# Minibinder mutations against ribosomal protein L23

The binder covered a largely nonpolar patch on 50S ribosomal protein L23 from Succinivibrio. This surface brought together the target's N-terminal helix, the strand and loops following it, the end of a middle helix and a helix near the C-terminus. The binder, an 86-residue helical protein, met it mainly with its second and third helices.

Target sequence: MMSQARLFDVLRAPVVSEKSTAANEKNVIVLKVAKDATKDEIKAAVKAVFNIDALAVRTLNFQGKVRRTARGFGKRSDWKKAYITVPENSLAEIEQAAQGNKESN

Starting binder sequence: SPQDEADAKKLLADARELLAIAKRYRRILMASPENHEEFINELLFYRLAFKNVIEQTEAGNDVQYLMALFAEAAKRFNAVIRRIDQ

A model of the two together, with the target as the first chain:
Amino acid sequence: MMSQARLFDVLRAPVVSEKSTAANEKNVIVLKVAKDATKDEIKAAVKAVFNIDALAVRTLNFQGKVRRTARGFGKRSDWKKAYITVPENSLAEIEQAAQGNKESN
Amino acid sequence: SPQDEADAKKLLADARELLAIAKRYRRILMASPENHEEFINELLFYRLAFKNVIEQTEAGNDVQYLMALFAEAAKRFNAVIRRIDQ
């Protein structure tokens, strides 16, 4: 059982970009997640935080940028992108908020 | 139980307040000429989390669990707000 702190360490933010919105994939949400997050943890966290029953989780690892010069290494945290297949109609509010960024109050 | 009903009422009030704040900050940052994409995405994340807390509380689900979930989300959300206000 995951603690509340771990849930929010695992899930970071939606990835809202031209590529993710133009992918033409139905019923898939894209989130930034912790590098050490397992697929089981991601599925559990999505259920706990958003109440969405993920049908499948795929992940892709990203290496954080190295920011420091020759004196020392400063590297942003590595991260993972999660592609989460969800039941139909789970996405309506997320897609509405991400696409329009409309002032739907 | 009577205690759970009181806790649910307070939780709904608090979650609705933070939801409104998250919506307002995101709207303001989106209208800004500056690029705030990461903050905008963080605010969307917490908006959705608070909305879920509200919906599950209204459905009569485990209020003690939802209070703990909300407390952690609120703490992290407030840290985001402080970073934006800097």
């Amino acid at each position: 059982m995951m603690s509340q702190a771990r849930l929010f360490d695992v899930l970071r933010a939606p990835v809202v970009s031209e590529k993710s919105t133009a992918a033409n994939e139905k019923n898939v949400i894209v989130l930034k997640v912790a590098k050490d997050a397992t697929k089981d943890e991601i599925k559990a966290a999505v259920k706990a935080v958003f109440n969405i029953d993920a049908l499948a989780v795929r992940t892709l690892n990203f290496q954080g940028k190295v920011r420091r010069t020759a004196r020392g290494f400063g590297k942003r945290s590595d991260w993972k992108k999660a592609y989460i297949t969800v039941p139909e109609n789970s996405l309506a509010e997320i897609e509405q908020a991400a696409q329009g960024n409309k002032e739907s109050n | 139980s009577p205690q759970d009903e009181a806790d649910a009422k307070k939780l709904l009030a608090d979650a609705r307040e933070l939801l409104a704040i998250a919506k307002r900050y995101r709207r303001i940052l989106m209208a800004s000429p500056e690029n705030h994409e990461e903050f905008i995405n963080e605010l969307l994340f917490y908006r959705l989390a608070f909305k879920n807390v509200i919906e599950q509380t209204e459905a009569g689900n485990d209020v003690q669990y939802l209070m703990a979930l909300f407390a952690e989300a609120a703490k992290r959300f407030n840290a985001v707000i402080r970073r934006i206000d800097q």

All structures and binding changes described here were computed, and none was measured in the lab. Each variant carried one binder mutation and was compared with the parent, the best design up to that point.

## Asparagine in place of Met30

With asparagine in place of Met30, predicted affinity was essentially unchanged, and the starting design remained the parent. The methionine, in the first helix, had no consistent contact with the target, and asparagine only grazed target Gly100 and Asn101. Exchanging a nonpolar side chain for an amide apparently mattered little so far out on the rim.

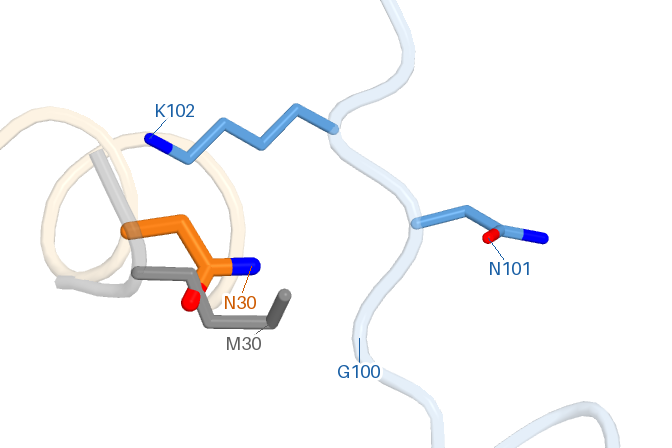
Asparagine (new side chain, orange) in place of Met30 (old side chain, gray), with target Gly100, Asn101 and Lys102 in blue. In every panel, a dashed line is a polar contact in that particular model; the text counts only contacts that most of the models share.

## Lysine in place of Tyr65

Swapped into the parent, lysine in place of Tyr65 did not appreciably alter modelled binding and was not kept. From the third helix, the tyrosine had brushed target Gln4, Leu7 and Ala48, while lysine brushed Met1 and Gln4. The ring had probably buried too little surface to be missed.

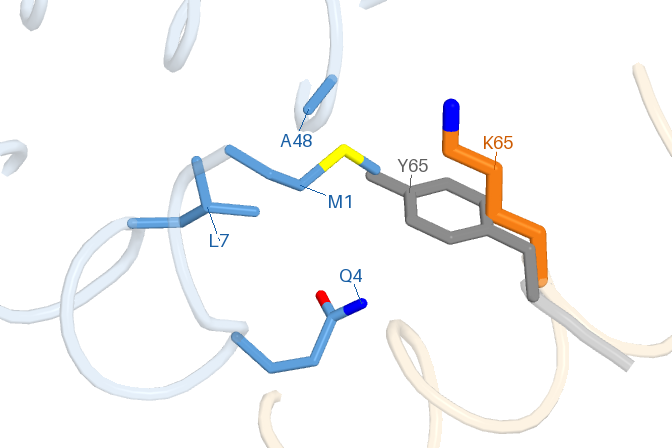
Lysine in place of Tyr65, with target Met1, Gln4, Leu7 and Ala48.

## Tyrosine in place of Phe45

The verdict on tyrosine in place of Phe45 was greatly reduced predicted binding, so the parent stayed. The phenylalanine, in the second helix, sat among target Phe8, Leu11, Ala13, Pro14 and Phe50. Tyrosine kept these contacts except Ala13 and formed a hydrogen bond to the Leu11 backbone, but binder Arg76 lost its bond to the target Phe8 backbone. The new bond probably could not repay the cost of fitting a hydroxyl into a tight, nonpolar pocket.

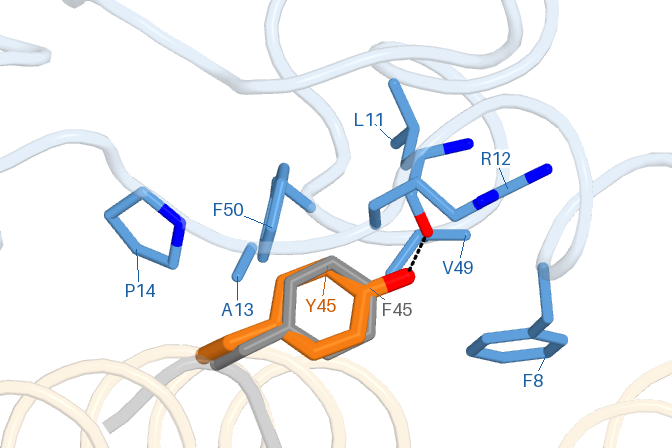
Tyrosine in place of Phe45, with target residues including Phe8, Leu11, Ala13, Pro14 and Phe50.

## Leucine in place of Ala73

Relative to the parent, leucine in place of Ala73 was predicted to bind far worse and was dropped. Both side chains reached target Phe8 from the third helix, but with leucine the binder changed position. Binder Phe45 left target Phe8 and Leu11 for Leu31, and binder Glu72 lost target Gln4. The extra bulk seemed to prevent close approach, and new contacts from binder Tyr65 did not compensate.

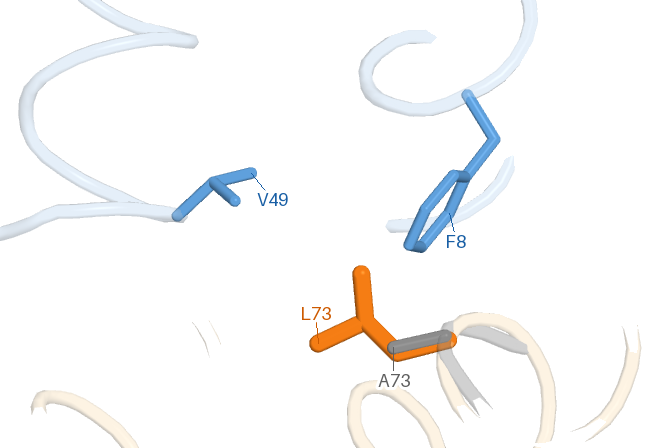
Leucine in place of Ala73 near target Phe8 and Val49, with the old binder superimposed on the new pose.

## Histidine in place of Arg27

The computed binding outlook for histidine in place of Arg27 was neutral, leaving the parent as it was. Neither side chain held a lasting target contact from this first-helix position, which suggested that the arginine's charge contributed little. Elsewhere, binder Leu44 gained target Ala97 and binder Asn41 lost target Val16.

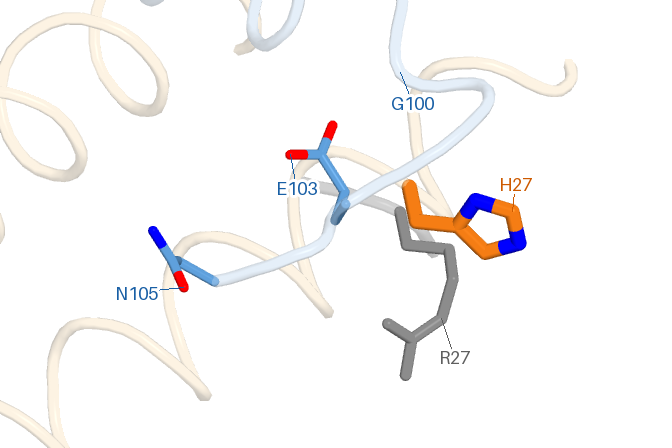
Histidine in place of Arg27, with target Gly100, Glu103 and Asn105.

## Tryptophan in place of Ala49

Once tryptophan stood in place of Ala49, predicted affinity was much lower, and the variant was set aside. The second-helix alanine had lightly touched target Val49 and Phe50. Tryptophan pressed against Val49, and the binder settled differently, with its Phe45 pulled off target Phe8 and Leu11. The indole probably needed more room than the gap offered.

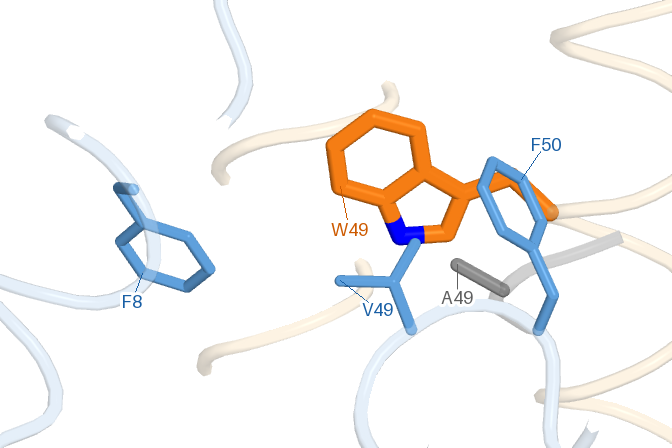
Tryptophan in place of Ala49, with target Phe8, Val49 and Phe50.

## Leucine in place of Phe45

Introduced into the parent, leucine in place of Phe45 boosted modelled binding, and this variant became the new parent. Leucine kept target Leu11, Pro14 and Phe50, gave up Phe8 and Ala13, and added Arg12. Binder Ala49 now reached target Phe8 and binder Leu44 reached target Ala97, although binder Asn41 lost target Val16. Taken with the tyrosine result, this suggested that a smaller, wholly nonpolar side chain let the helix seat more comfortably.

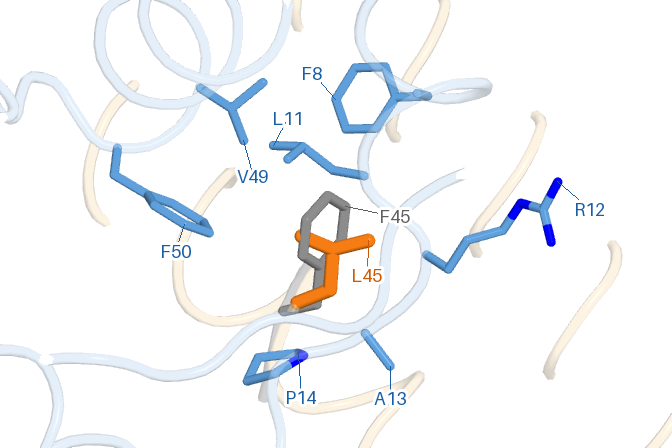
Leucine in place of Phe45, with target residues including Phe8, Leu11, Arg12, Pro14 and Phe50.

## Tryptophan in place of Asn52

For tryptophan in place of Asn52, the computed verdict was reduced binding, and the parent was retained. From the second helix, asparagine had hydrogen-bonded to the backbone of target Ala48 and Val49, at the end of a helix. Tryptophan still lay against target Val49, Phe50 and Asn51 but made neither bond, and binder Arg26 and Arg47 lost their bonds to the backbone of target Ala98 and Ala97. A small amide probably suited this exposed backbone better than a large ring.

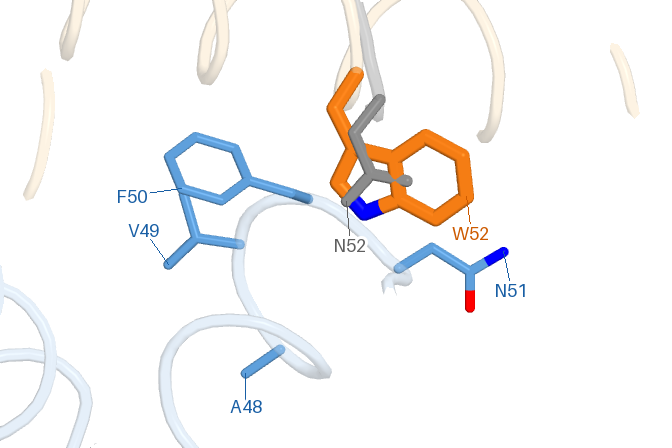
Tryptophan in place of Asn52, with target Ala48, Val49, Phe50 and Asn51.

## Phenylalanine in place of Leu44

Compared with the parent, phenylalanine in place of Leu44 was expected to bind worse and was not adopted. The second-helix leucine rested on target Pro14, Ala97 and Ala98. Phenylalanine kept these and added Ile94, while binder Arg76 lost its hydrogen bond to the target Phe8 backbone. The rigid ring may have disturbed the fit across the interface despite touching more of the target.

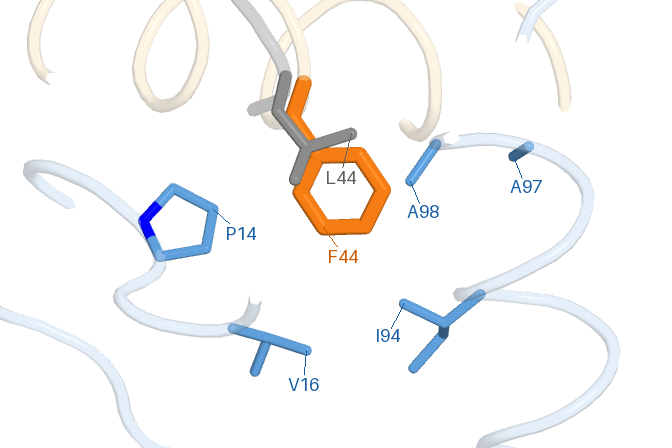
Phenylalanine in place of Leu44, with target Pro14, Val16, Ile94, Ala97 and Ala98.

## Phenylalanine in place of Glu42

The predicted binding outlook for phenylalanine in place of Glu42 was strongly negative, and the parent stood. The glutamate, in the second helix, had only skimmed target Ala13, and the variant could not be placed reliably on the target. So light a contact did not explain the loss, though an acid may have suited the neighborhood of target Arg12.

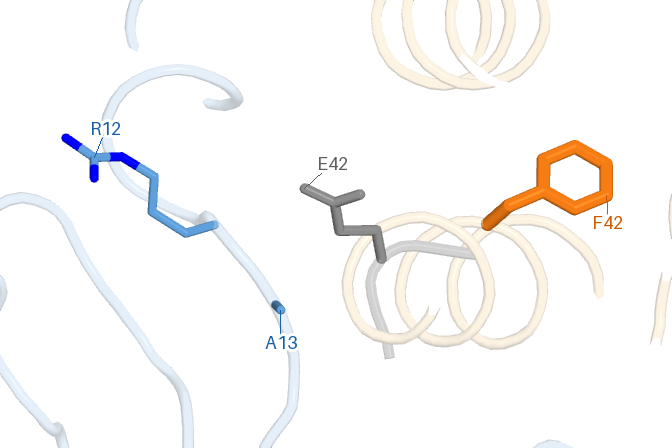
Phenylalanine in place of Glu42 near target Arg12 and Ala13, with the variant superimposed on the parent's pose.

## Glutamate in place of Lys23

With glutamate in place of Lys23, computed affinity stayed about level, and the mutation was not carried forward. The first-helix lysine had made glancing contact with target Glu103, whereas glutamate had no stable partner. Binder Arg26 and Leu44 also let go of target Ala98. Tolerance of a reversed charge implied that this edge contributed little.

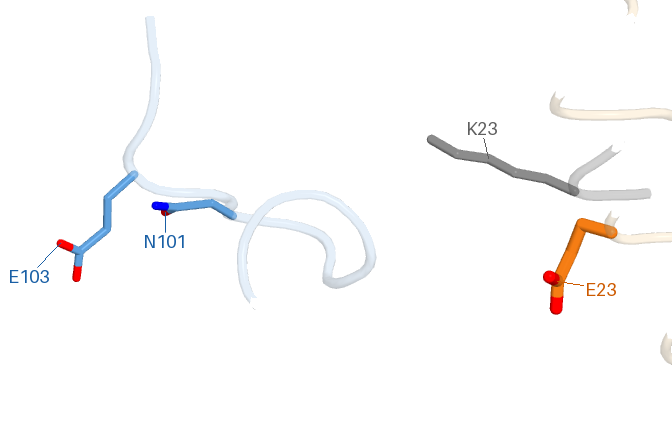
Glutamate in place of Lys23, with target Asn101 and Glu103.

## Tryptophan in place of Ala73

Placed in the parent, tryptophan in place of Ala73 severely impaired modelled binding and was discarded. Where alanine had met target Phe8, tryptophan lay against Leu11, Val49 and Phe50. The binder was displaced, and its Leu44 lost target Pro14 and Ala97. As with leucine here, the likely cause was too much volume where the proteins came close together.

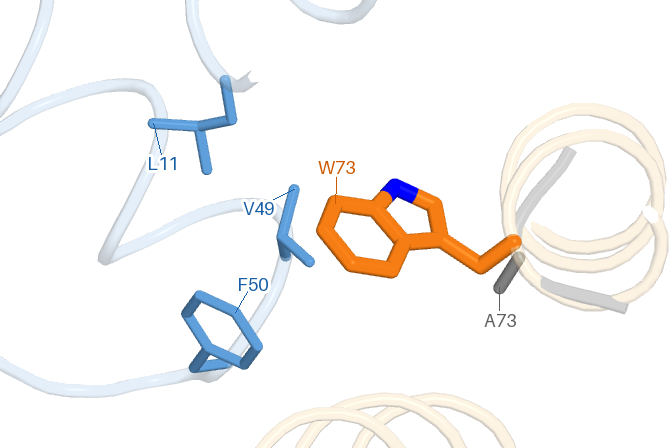
Tryptophan in place of Ala73 near target Leu11, Val49 and Phe50, with the old binder superimposed on the new pose.

## Glycine in place of Glu72

The verdict on glycine in place of Glu72 was sharply reduced predicted binding, and the parent was kept. The glutamate had stretched from the third helix across target Gln4, Ala5 and Phe8, whereas glycine kept only a faint contact with Phe8. Binder Ala68 also lost target Gln4, and binder Arg26 and Arg47 lost their bonds to the target backbone. Removing the side chain probably uncovered this surface, and glycine may also have loosened the helix.

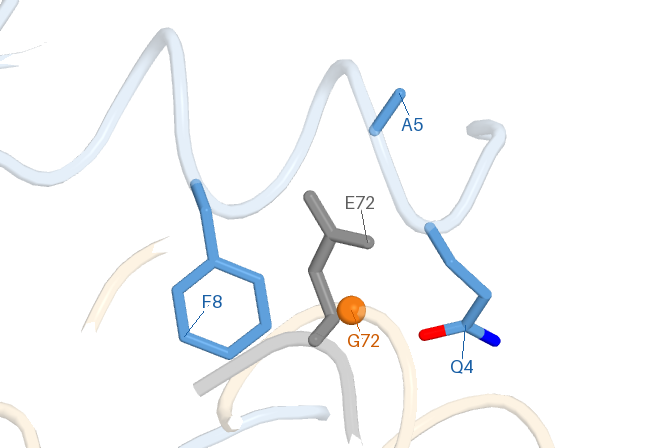
Glycine in place of Glu72, with target Gln4, Ala5 and Phe8.

## Alanine in place of Arg27

Relative to the parent, alanine in place of Arg27 was predicted to bind about the same and was not taken up. Like arginine and histidine, it made no persistent target contact. Binder Arg26 and Arg47 lost their hydrogen bonds to the backbone of target Ala98 and Ala97, which suggested that those bonds were dispensable.

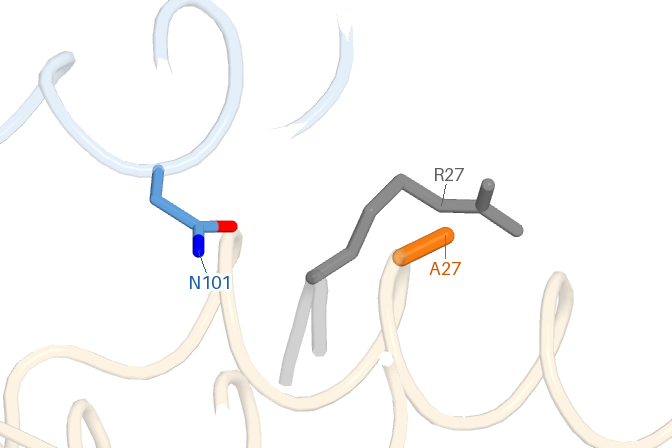
Alanine in place of Arg27, with target Asn101.

## Aspartate in place of Leu48

The computed binding outlook for aspartate in place of Leu48 was very poor, so the parent was unchanged. The leucine, in the second helix, had nestled against target Phe50 and Ile94, and no dependable binding arrangement emerged for the variant. Aspartate presumably removed hydrophobic contact and put a charge where shedding water would be costly, near the like-charged target Glu93.

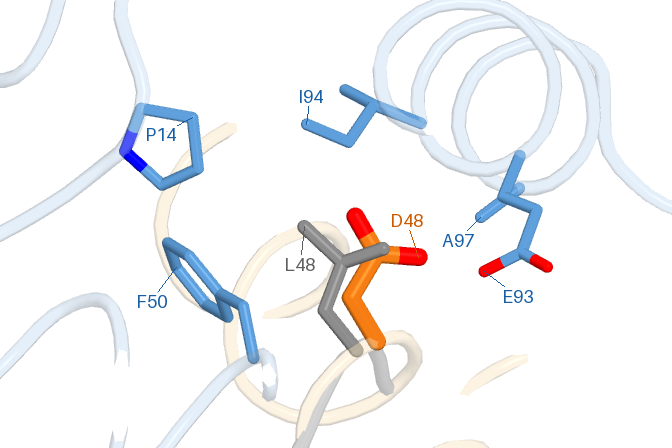
Aspartate in place of Leu48 near target Phe50, Glu93 and Ile94, with the variant superimposed on the parent's pose.

## Isoleucine in place of Arg47

Once isoleucine stood in place of Arg47, predicted affinity was higher, and this variant became the parent, with Leu45 retained. The second-helix arginine had hydrogen-bonded to the backbone of target Ala97, a residue that isoleucine merely brushed. Binder Leu45 gained target Phe8 and binder Arg26 settled against target Ala98, while binder Ala49 and Ala68 lost target Phe8 and Gln4. Binder Arg83 also came near the like-charged target Arg76. Isoleucine's own contact did not explain the gain, which may have come from its neighbors fitting better.

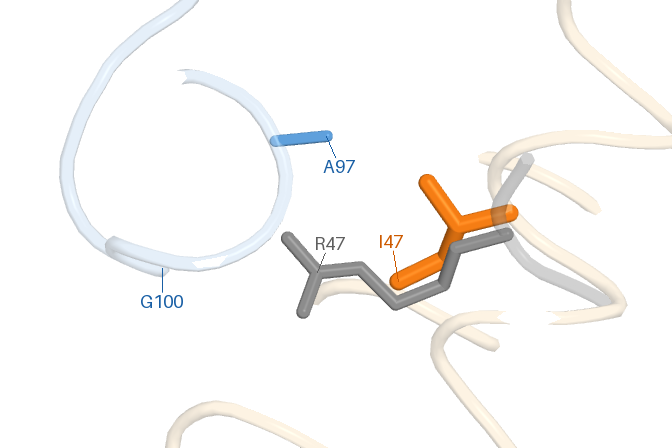
Isoleucine in place of Arg47, with target Ala97 and Gly100.

## Valine in place of Thr57

Swapped into the parent, valine in place of Thr57 left modelled binding about the same and was not kept. Neither residue engaged the target from this second-helix position, so the hydroxyl probably had no role in the interface. Binder Arg83 moved away from target Arg76 without evident benefit.

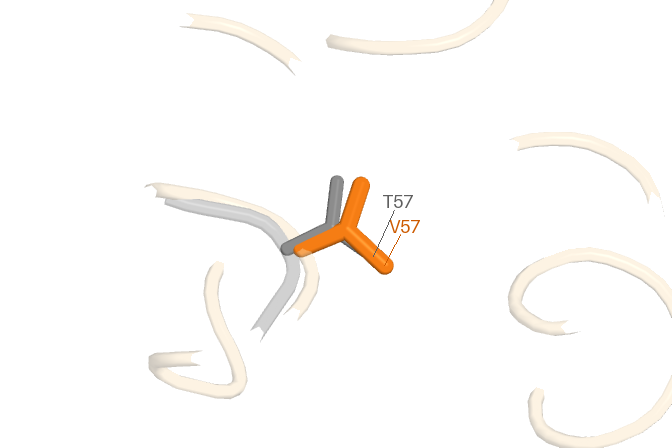
Valine in place of Thr57, with no target residue near enough to be drawn.

## The design with Leu45 and Ile47

The best design carried leucine in place of Phe45 and isoleucine in place of Arg47. It was predicted to bind far better than the starting design, and its interface was modelled with confidence.

Final binder sequence: SPQDEADAKKLLADARELLAIAKRYRRILMASPENHEEFINELLLYILAFKNVIEQTEAGNDVQYLMALFAEAAKRFNAVIRRIDQ

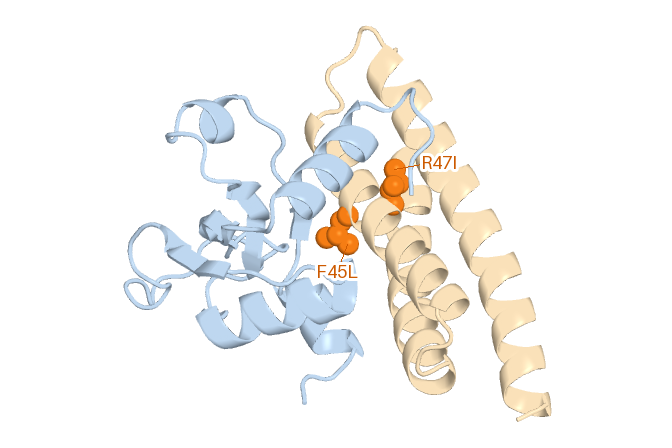
The final complex, with the target in pale blue, the binder in pale orange and the mutated side chains Leu45 and Ile47 as orange spheres.

## What the target wanted from a binder

The predictions favored moderately sized aliphatic side chains along the second helix. Binder Leu45 sat among target Phe8, Leu11, Arg12 and Phe50, binder Leu44 covered target Pro14, Ala97 and Ala98, and binder Leu48 met target Phe50 and Ile94. Aromatic replacements did worse than leucine at binder positions 44 and 45, as did aspartate at 48. Beside this core, isoleucine was preferred to arginine at 47, and the small alanines at 49 and 73 were preferred to every bulkier residue tried.

Around the core, the predictions favored keeping binder Asn52 for its hydrogen bonds to the target backbone, Glu72 for its cover of the target's N-terminal helix, and Glu42, which in the final model joined binder Glu38 in salt bridges to target Arg76. The binder's own Arg76 bonded to the backbone of target Ala5 and Phe8 and paired with target Asp9, although it was never mutated to test its importance. Binder positions 23, 27, 30, 57 and 65 tolerated the changes tried. The things to avoid, by these predictions, were added bulk where the helices approached the target closely, a hydroxyl or charge in the nonpolar core, and the loss of well-fitted polar side chains at its border.